A binder for this site on a NodB homology domain-containing protein, from an unclassified Chloroflexota bacterium, must satisfy several kinds of chemistry at once. Aromatic and aliphatic side chains lie among charged arginines and exposed backbone groups, and covering the nonpolar surface risks stranding the polar groups without partners.

The target sequence is: MGGRLDPAVEIVQWLIDHDVHATLFPTGKAGTTTTEGRAALELAALRPDLFAIGNHSWHHPDFTTLSAAQMADQLRSSDDAIRDLIGMPTTPWFRPPYGAWTYDVRVGVGAAGWSRLVMWDVDTLDWKSTADGGPTADDIVTKVISRAQGGSIVLMHLGGWHTLEALPDLLAGLQSRGLTPVTLAEMQGT

The starting binder, a nanobody, is: QVQLVETGGGLVQAGGSLRLSCAASGNTFSLSLMGWYRQAPGKQRELVAAINIFGYPSYADSVQGRFTISRDNAKNAVYLQMNSLTPEDTAVYFCNAEKWGLIMDDNGEQYWGQGTQVTVSS

Backbone model:
Amino acid sequence: MGGRLDPAVEIVQWLIDHDVHATLFPTGKAGTTTTEGRAALELAALRPDLFAIGNHSWHHPDFTTLSAAQMADQLRSSDDAIRDLIGMPTTPWFRPPYGAWTYDVRVGVGAAGWSRLVMWDVDTLDWKSTADGGPTADDIVTKVISRAQGGSIVLMHLGGWHTLEALPDLLAGLQSRGLTPVTLAEMQGT
Amino acid sequence: QVQLVETGGGLVQAGGSLRLSCAASGNTFSLSLMGWYRQAPGKQRELVAAINIFGYPSYADSVQGRFTISRDNAKNAVYLQMNSLTPEDTAVYFCNAEKWGLIMDDNGEQYWGQGTQVTVSS
Repeated sequence: MGGRLDPAVEIVQWLIDHDVHATLFPTGKAGTTTTEGRAALELAALRPDLFAIGNHSWHHPDFTTLSAAQMADQLRSSDDAIRDLIGMPTTPWFRPPYGAWTYDVRVGVGAAGWSRLVMWDVDTLDWKSTADGGPTADDIVTKVISRAQGGSIVLMHLGGWHTLEALPDLLAGLQSRGLTPVTLAEMQGT
Repeated sequence: QVQLVETGGGLVQAGGSLRLSCAASGNTFSLSLMGWYRQAPGKQRELVAAINIFGYPSYADSVQGRFTISRDNAKNAVYLQMNSLTPEDTAVYFCNAEKWGLIMDDNGEQYWGQGTQVTVSS
């Protein structure tokens, strides 16, 4: 989460109400300095059995442009702020802003304690409004149900324009395919 | 299994250029990093350059600005253009590739070529 957060609390509450497991990748800035971000993380922290928290940097810079020291500053600032707010660590999960990584990025974040660089194989593009050519809720459901497999990682945003609307049909579709949402920790057996 | 074959090594004068090529064959659709390491006599193998599946490169400090890595994903090939060579660049150069995964760490499955000699004379 790094941008629009209007639906974030409602999305997290829906996941809780339906016992859906997920991993959240907040930026420290959005997650700890905005009303909506703070409320969403505080709500998720009531259910640590459903949610793991990963690191998406402090303010979403392109890590391919950062020194190792700058990478560590981004990661630790975000982790400290999130732990201060909700008592949950973000180690070892890092998702690179923009999906941008190099060998140096992986080594740098790993050296700072974030040894798991997390990408995705199904991109919902739910951050993009329909007015700007983004997907409808039905488009999101169709894409995920047609592409997801066991071991898939589906990228969705707590600020997505049609994300909340898509969730009921998405969950039903995953269940009909025998696919169960889990945290990254559960997927790796941790 | 993935097999890596290097070409383009040889003898070159200081200040000269060489282009190394490495072609991957076998089950190659999942290579997240490809790159080059080198090992000079009496030294440990070191990273020279690496490039991920999206084309984002990394370089050792000693070669930055002189070497350029590129990859052709359709051919599962990686290339190293080496310019302004010095005798300190003399080494066996090894092609390397790493298997892709959605969650990456330093323990990913790696593949190595047999190496190609680059010799830079003064």

Residues are numbered sequentially along each chain, not by an antibody scheme. All structures and outcomes here are computed, and none is measured. Each step modifies the working design, the best one so far.

The first step is D105Y, which replaces a CDR3 aspartate that forms a salt bridge with target R116. This form of the binder is predicted to grip the target far less tightly, and it is dropped. No reliable pose emerges, but a bulky ring may fit poorly here, and it cannot supply the lost charge.

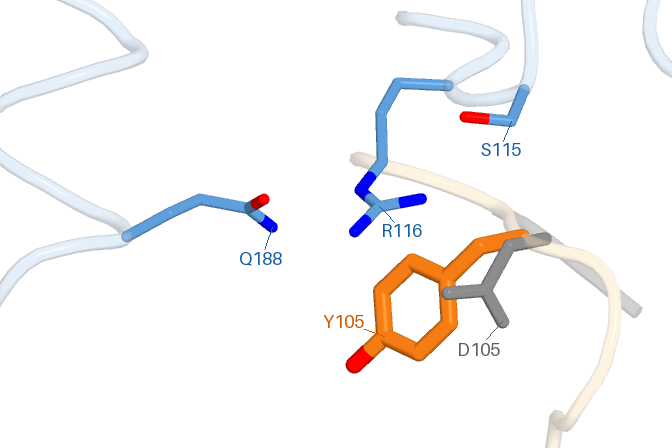
D105Y beside target S115, R116 and Q188, with the old side chain gray, the new one orange and target residues blue. Each close-up shows one of several predicted models, with close polar atoms joined by dashes; a bond that most other predictions lack is treated as absent in the text.

S58T alters a CDR2 serine that hydrogen-bonds to target T102 and to the backbone of target Y103 and D104. Judged against the working design, the variant's predicted hold is looser. Threonine rests against D104 and keeps only the bond to Y103, so its extra methyl group probably displaces the hydroxyl. Serine stays.

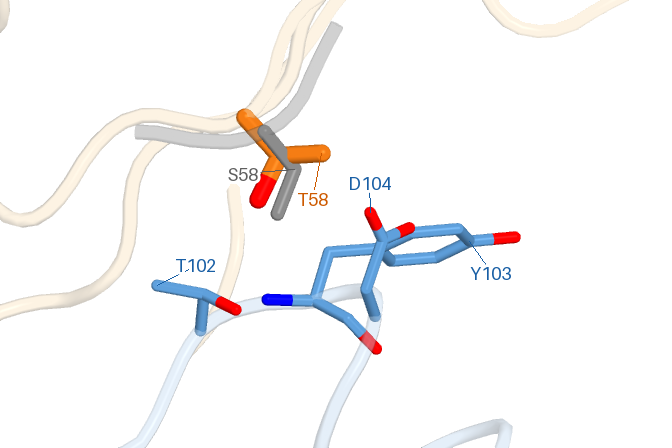
S58T with target T102, Y103 and D104.

N52Q+S58K+I103N changes that serine, an asparagine bonded to the backbone of target W101, and an isoleucine lying against target W93, R116, V118, I153 and Q188. The model suggests that affinity ends up much lower, and it cannot place the variant with confidence. Longer side chains may overshoot their hydrogen-bond partners, and asparagine may suit the largely nonpolar patch poorly, but the effects cannot be separated.

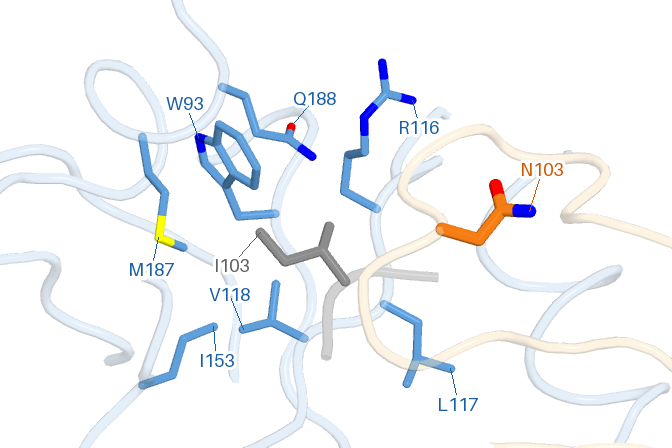
I103N, laid onto the earlier design's pose, among target W93, R116, V118, I153 and Q188.

N52D+S58R+L102F alters the same CDR2 pair and a leucine that touches target W120, D121, S152 and I153 while pairing its backbone with target M119. This form is predicted to grip far less tightly, again without a dependable pose. New charges in the CDR2 hydrogen-bond network are a plausible cause, though no single substitution can be blamed.

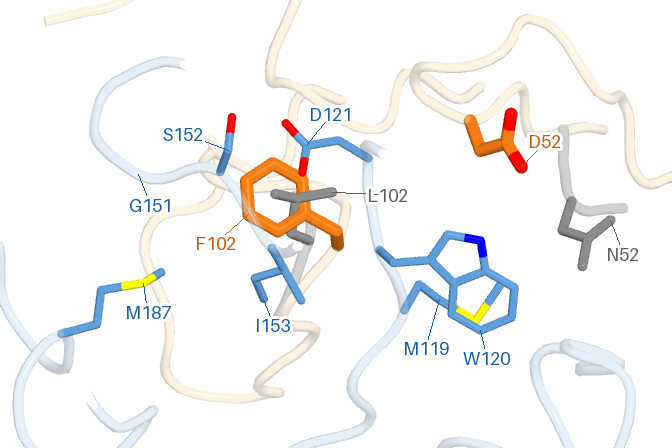
L102F, from the variant that also carries N52D, near target M119, W120, D121 and I153.

L33M+D105Q replaces the CDR1 leucine that sits against target W101 and Y103, along with the aspartate paired with target R116. The predicted hold is much looser, and the binder's position is uncertain. Flexible methionine may fit the two rings less well, while glutamine gives up the charge.

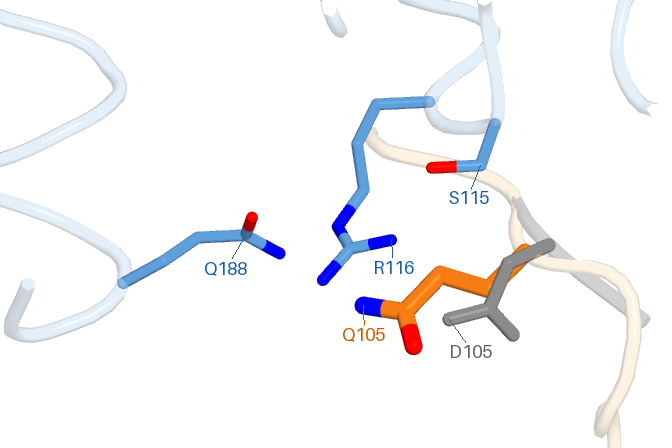
D105Q with target S115, R116 and Q188.

L33M+L102I+D105S revisits both positions and also changes the leucine beside target W120 and I153. Modelled affinity is much lower, with no trustworthy arrangement of the complex. L33M is common to this step and the previous one, which makes it a suspect without isolating it. The starting binder remains the working design.

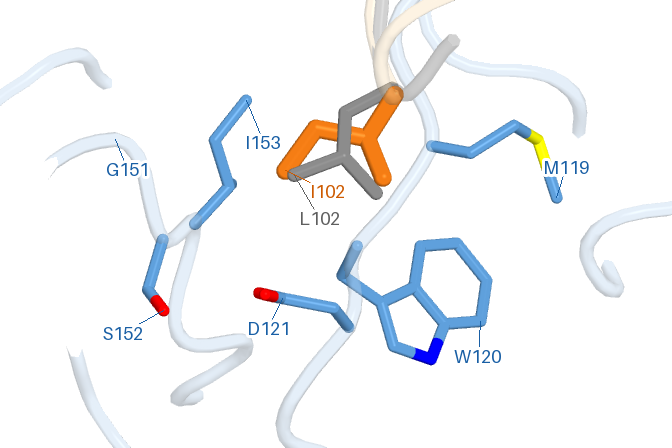
L102I near target M119, W120, D121 and I153.

Y56N+E98D removes a tyrosine resting on target A100 and shortens the glutamate that pairs with target R106. This form is predicted to grip about as tightly, and it is not adopted. Binder N56 has no lasting contact, while D98 keeps the salt bridge and touches target W101 and Y103. Elsewhere, binder L33, Y37 and W100 gain contacts, L47 and A50 leave target Y103, and N52 loses its hydrogen bond. The gains and losses seem to cancel.

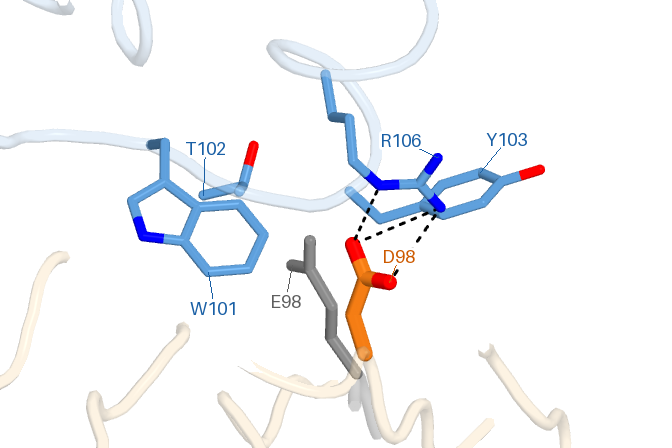
E98D with target W101, Y103 and R106, the old binder laid onto the new pose.

L102W enlarges the leucine that touches target W120, D121, S152 and I153. The predicted hold is firmer, and this variant becomes the working design. Tryptophan preserves the backbone bond to target M119 and all those neighbors except S152. Its broad ring may cover the surface more fully, although no new partner appears to explain the gain.

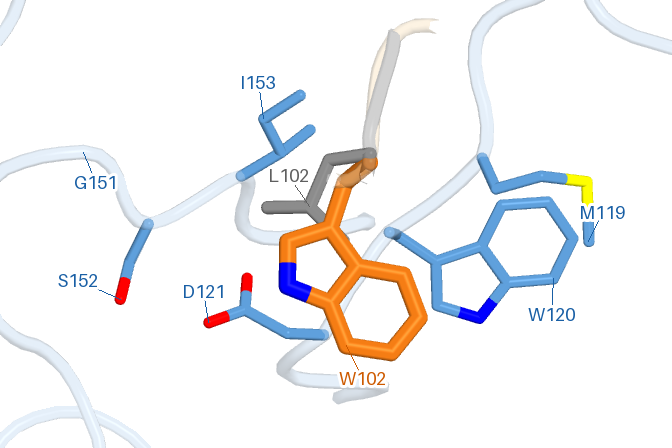
L102W against target M119, W120, D121 and I153.

D105T+G108P replaces the aspartate paired with target R116 and a glycine that has no steady contact. The model suggests higher affinity, and both substitutions are carried forward. Threonine still lies against R116, while proline reaches target R106 and may stiffen CDR3. Either could be responsible, but the salt bridge is evidently dispensable in this combination, which points to bulk as part of the trouble with D105Y.

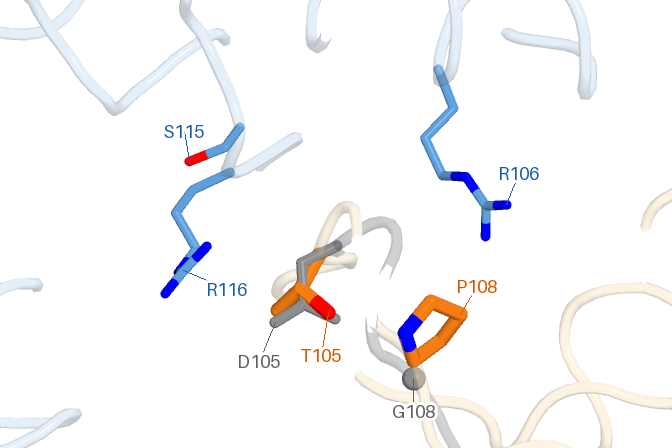
D105T+G108P with target R106, S115 and R116.

L33V shortens the leucine that meets target W101 and Y103. This form is predicted to grip far less tightly, and no convincing pose is found. Valine is also hydrophobic, so the likely fault is shape: it is shorter and branches closer to the backbone. Leucine is retained.

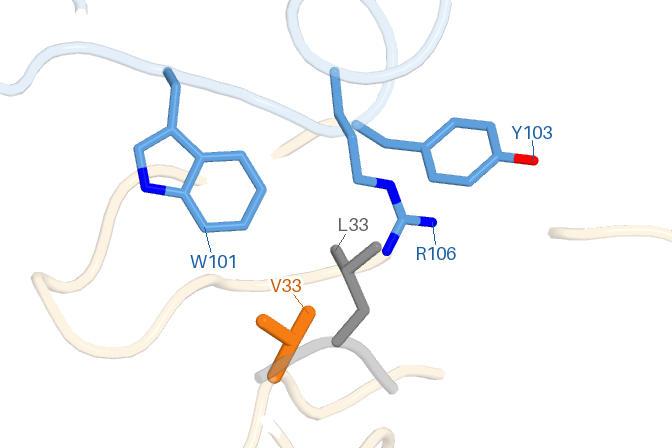
L33V beside target W101, Y103 and R106.

N52F puts a ring in place of the asparagine that touches target W101 and bonds to its backbone. The predicted hold is much looser, so asparagine stays. Phenylalanine contacts target W101 and M119, and binder Y56 and M104 gain contacts too. However, the bond to W101 is gone, as is that from binder S58 to target D104. Extra packing apparently cannot repay the lost hydrogen bonds.

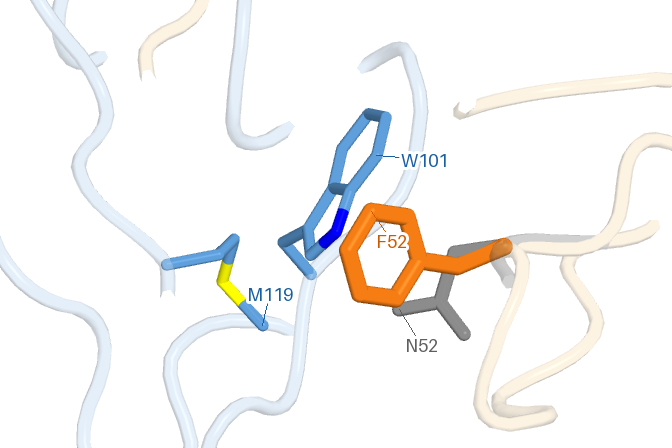
N52F with target W101 and M119, the old binder laid onto the new pose.

W100N+M104I changes a tryptophan that only grazes target W101 and a methionine that contacts target W101, L117 and M119. Modelled affinity is higher, and both substitutions join the working design. Binder N100 makes no steady contact. Binder I104 keeps W101, L117 and the backbone bond to L117, and trades M119 for target R106. Binder F54 and W102 now touch M119, while I103 leaves target V118. The branched isoleucine may steady this extended strand, but its effect is not isolated.

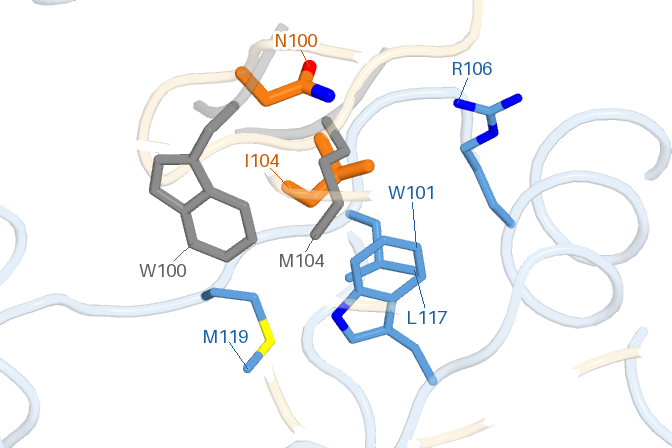
W100N+M104I with target W101, R106, L117 and M119.

N52M+Y56T+I103L replaces the asparagine bonded to target W101, the tyrosine on target A100 and the isoleucine now touching target R116, I153, M187 and Q188. This form is predicted to grip far less tightly and is discarded, its pose unresolved. Like phenylalanine, methionine cannot reproduce the asparagine's hydrogen bond, though the other substitutions may contribute.

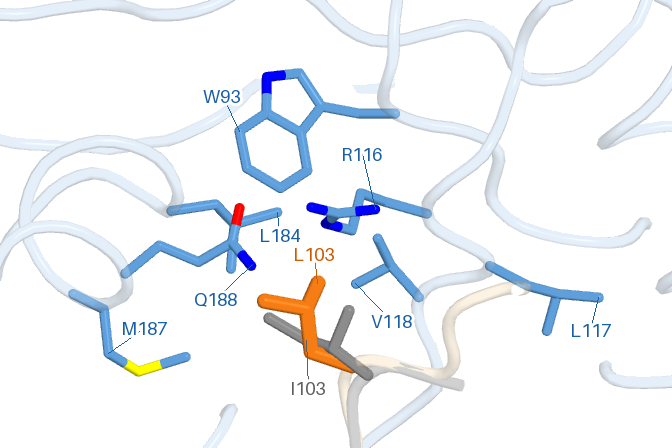
I103L among target W93, R116, V118, M187 and Q188.

I103D+D106H changes that isoleucine and an aspartate now only brushing target S115 and R116. The predicted hold is much looser, and the pair is rejected. Binder D103 forms a salt bridge with R116, H106 lies against the same arginine, and S58 regains a bond to target Y103. Yet the isoleucine's packing disappears, binder L33 leaves target Y103, and binder W102 leaves target W120. An ion pair seems a poor exchange for this nonpolar contact.

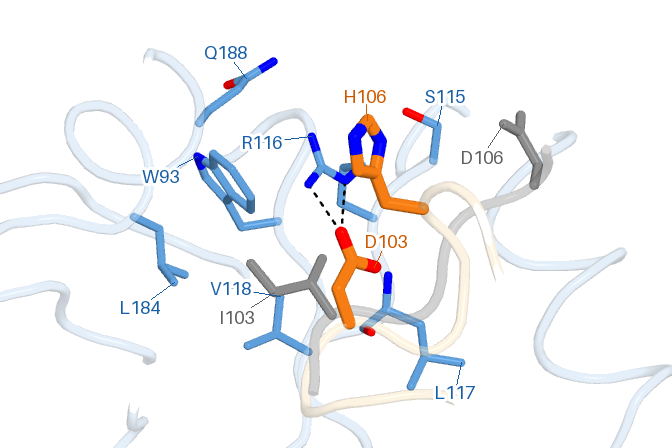
I103D+D106H near target W93, S115, R116 and Q188.

N100G removes a side chain that has no steady contact with the target. The model leaves affinity about where it was, and asparagine is kept. Glycine makes no contact either, although binder P108 settles back onto target R106. The position appears to contribute little directly.

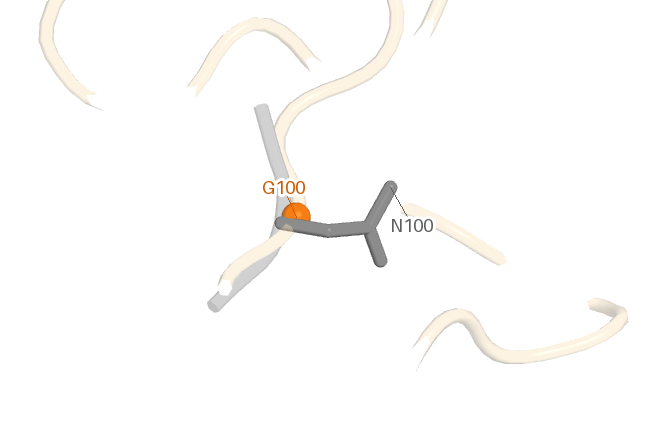
N100G, with no target residue close enough to be drawn.

L31F+W102L+D106P changes a CDR1 leucine without steady contacts, the tryptophan on target M119, W120, D121 and I153, and the aspartate brushing target S115 and R116. This form is predicted to grip more tightly and becomes the working design. Binder F31 stays clear of the target, L102 recovers target S152, and P106 rests on S115, while I103 loses target M187. Proline may help fix the loop's shape. Since tryptophan outperformed leucine when changed alone, the reversal cannot be assumed to help.

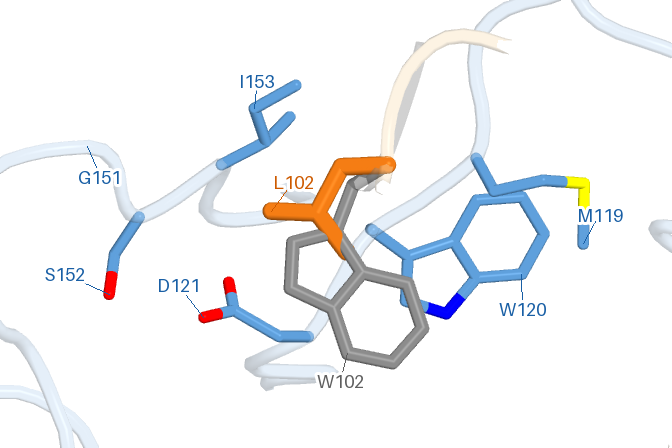
W102L with target M119, W120, D121, S152 and I153.

This design is the best overall, with a confidently modelled interface and a predicted grip far tighter than at the start. It carries L31F+W100N+M104I+D105T+D106P+G108P.

Its sequence is: QVQLVETGGGLVQAGGSLRLSCAASGNTFSFSLMGWYRQAPGKQRELVAAINIFGYPSYADSVQGRFTISRDNAKNAVYLQMNSLTPEDTAVYFCNAEKNGLIITPNPEQYWGQGTQVTVSS

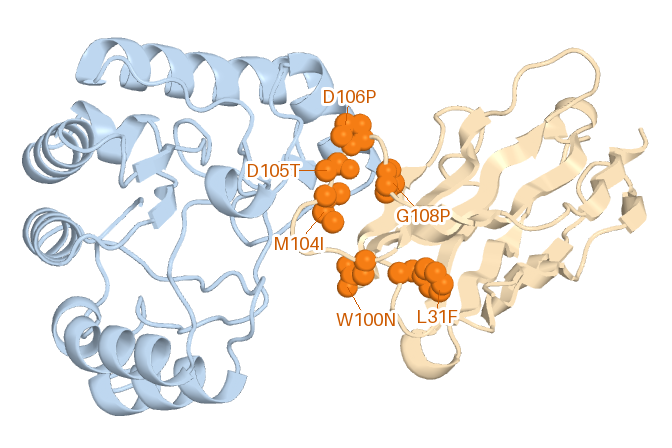
The final complex, with the target pale blue, the binder pale orange and side chains that differ from the start as orange spheres.

The predictions favor a binder that holds the target's 100–106 segment with closely fitted side chains: leucine at 33 against the aromatic rings, asparagine at 52 and serine at 58 for backbone hydrogen bonds, and an acid at 98 facing target R106. They also favor a hydrophobic CDR3 stretch whose backbone pairs with target L117 and M119, with leucine or tryptophan at 102 and isoleucine at 103 and 104. Threonine at 105 and prolines at 106 and 108 belong to favored combinations, while position 100 appears tolerant.

The changes to avoid are shortening binder L33, enlarging S58, trading the hydrogen bond of N52 for bulk and placing tyrosine at 105. Polar replacements for binder I103, tried only in combination, also fare poorly. At this site, the predictions reward shape and backbone hydrogen bonding more consistently than additional salt bridges.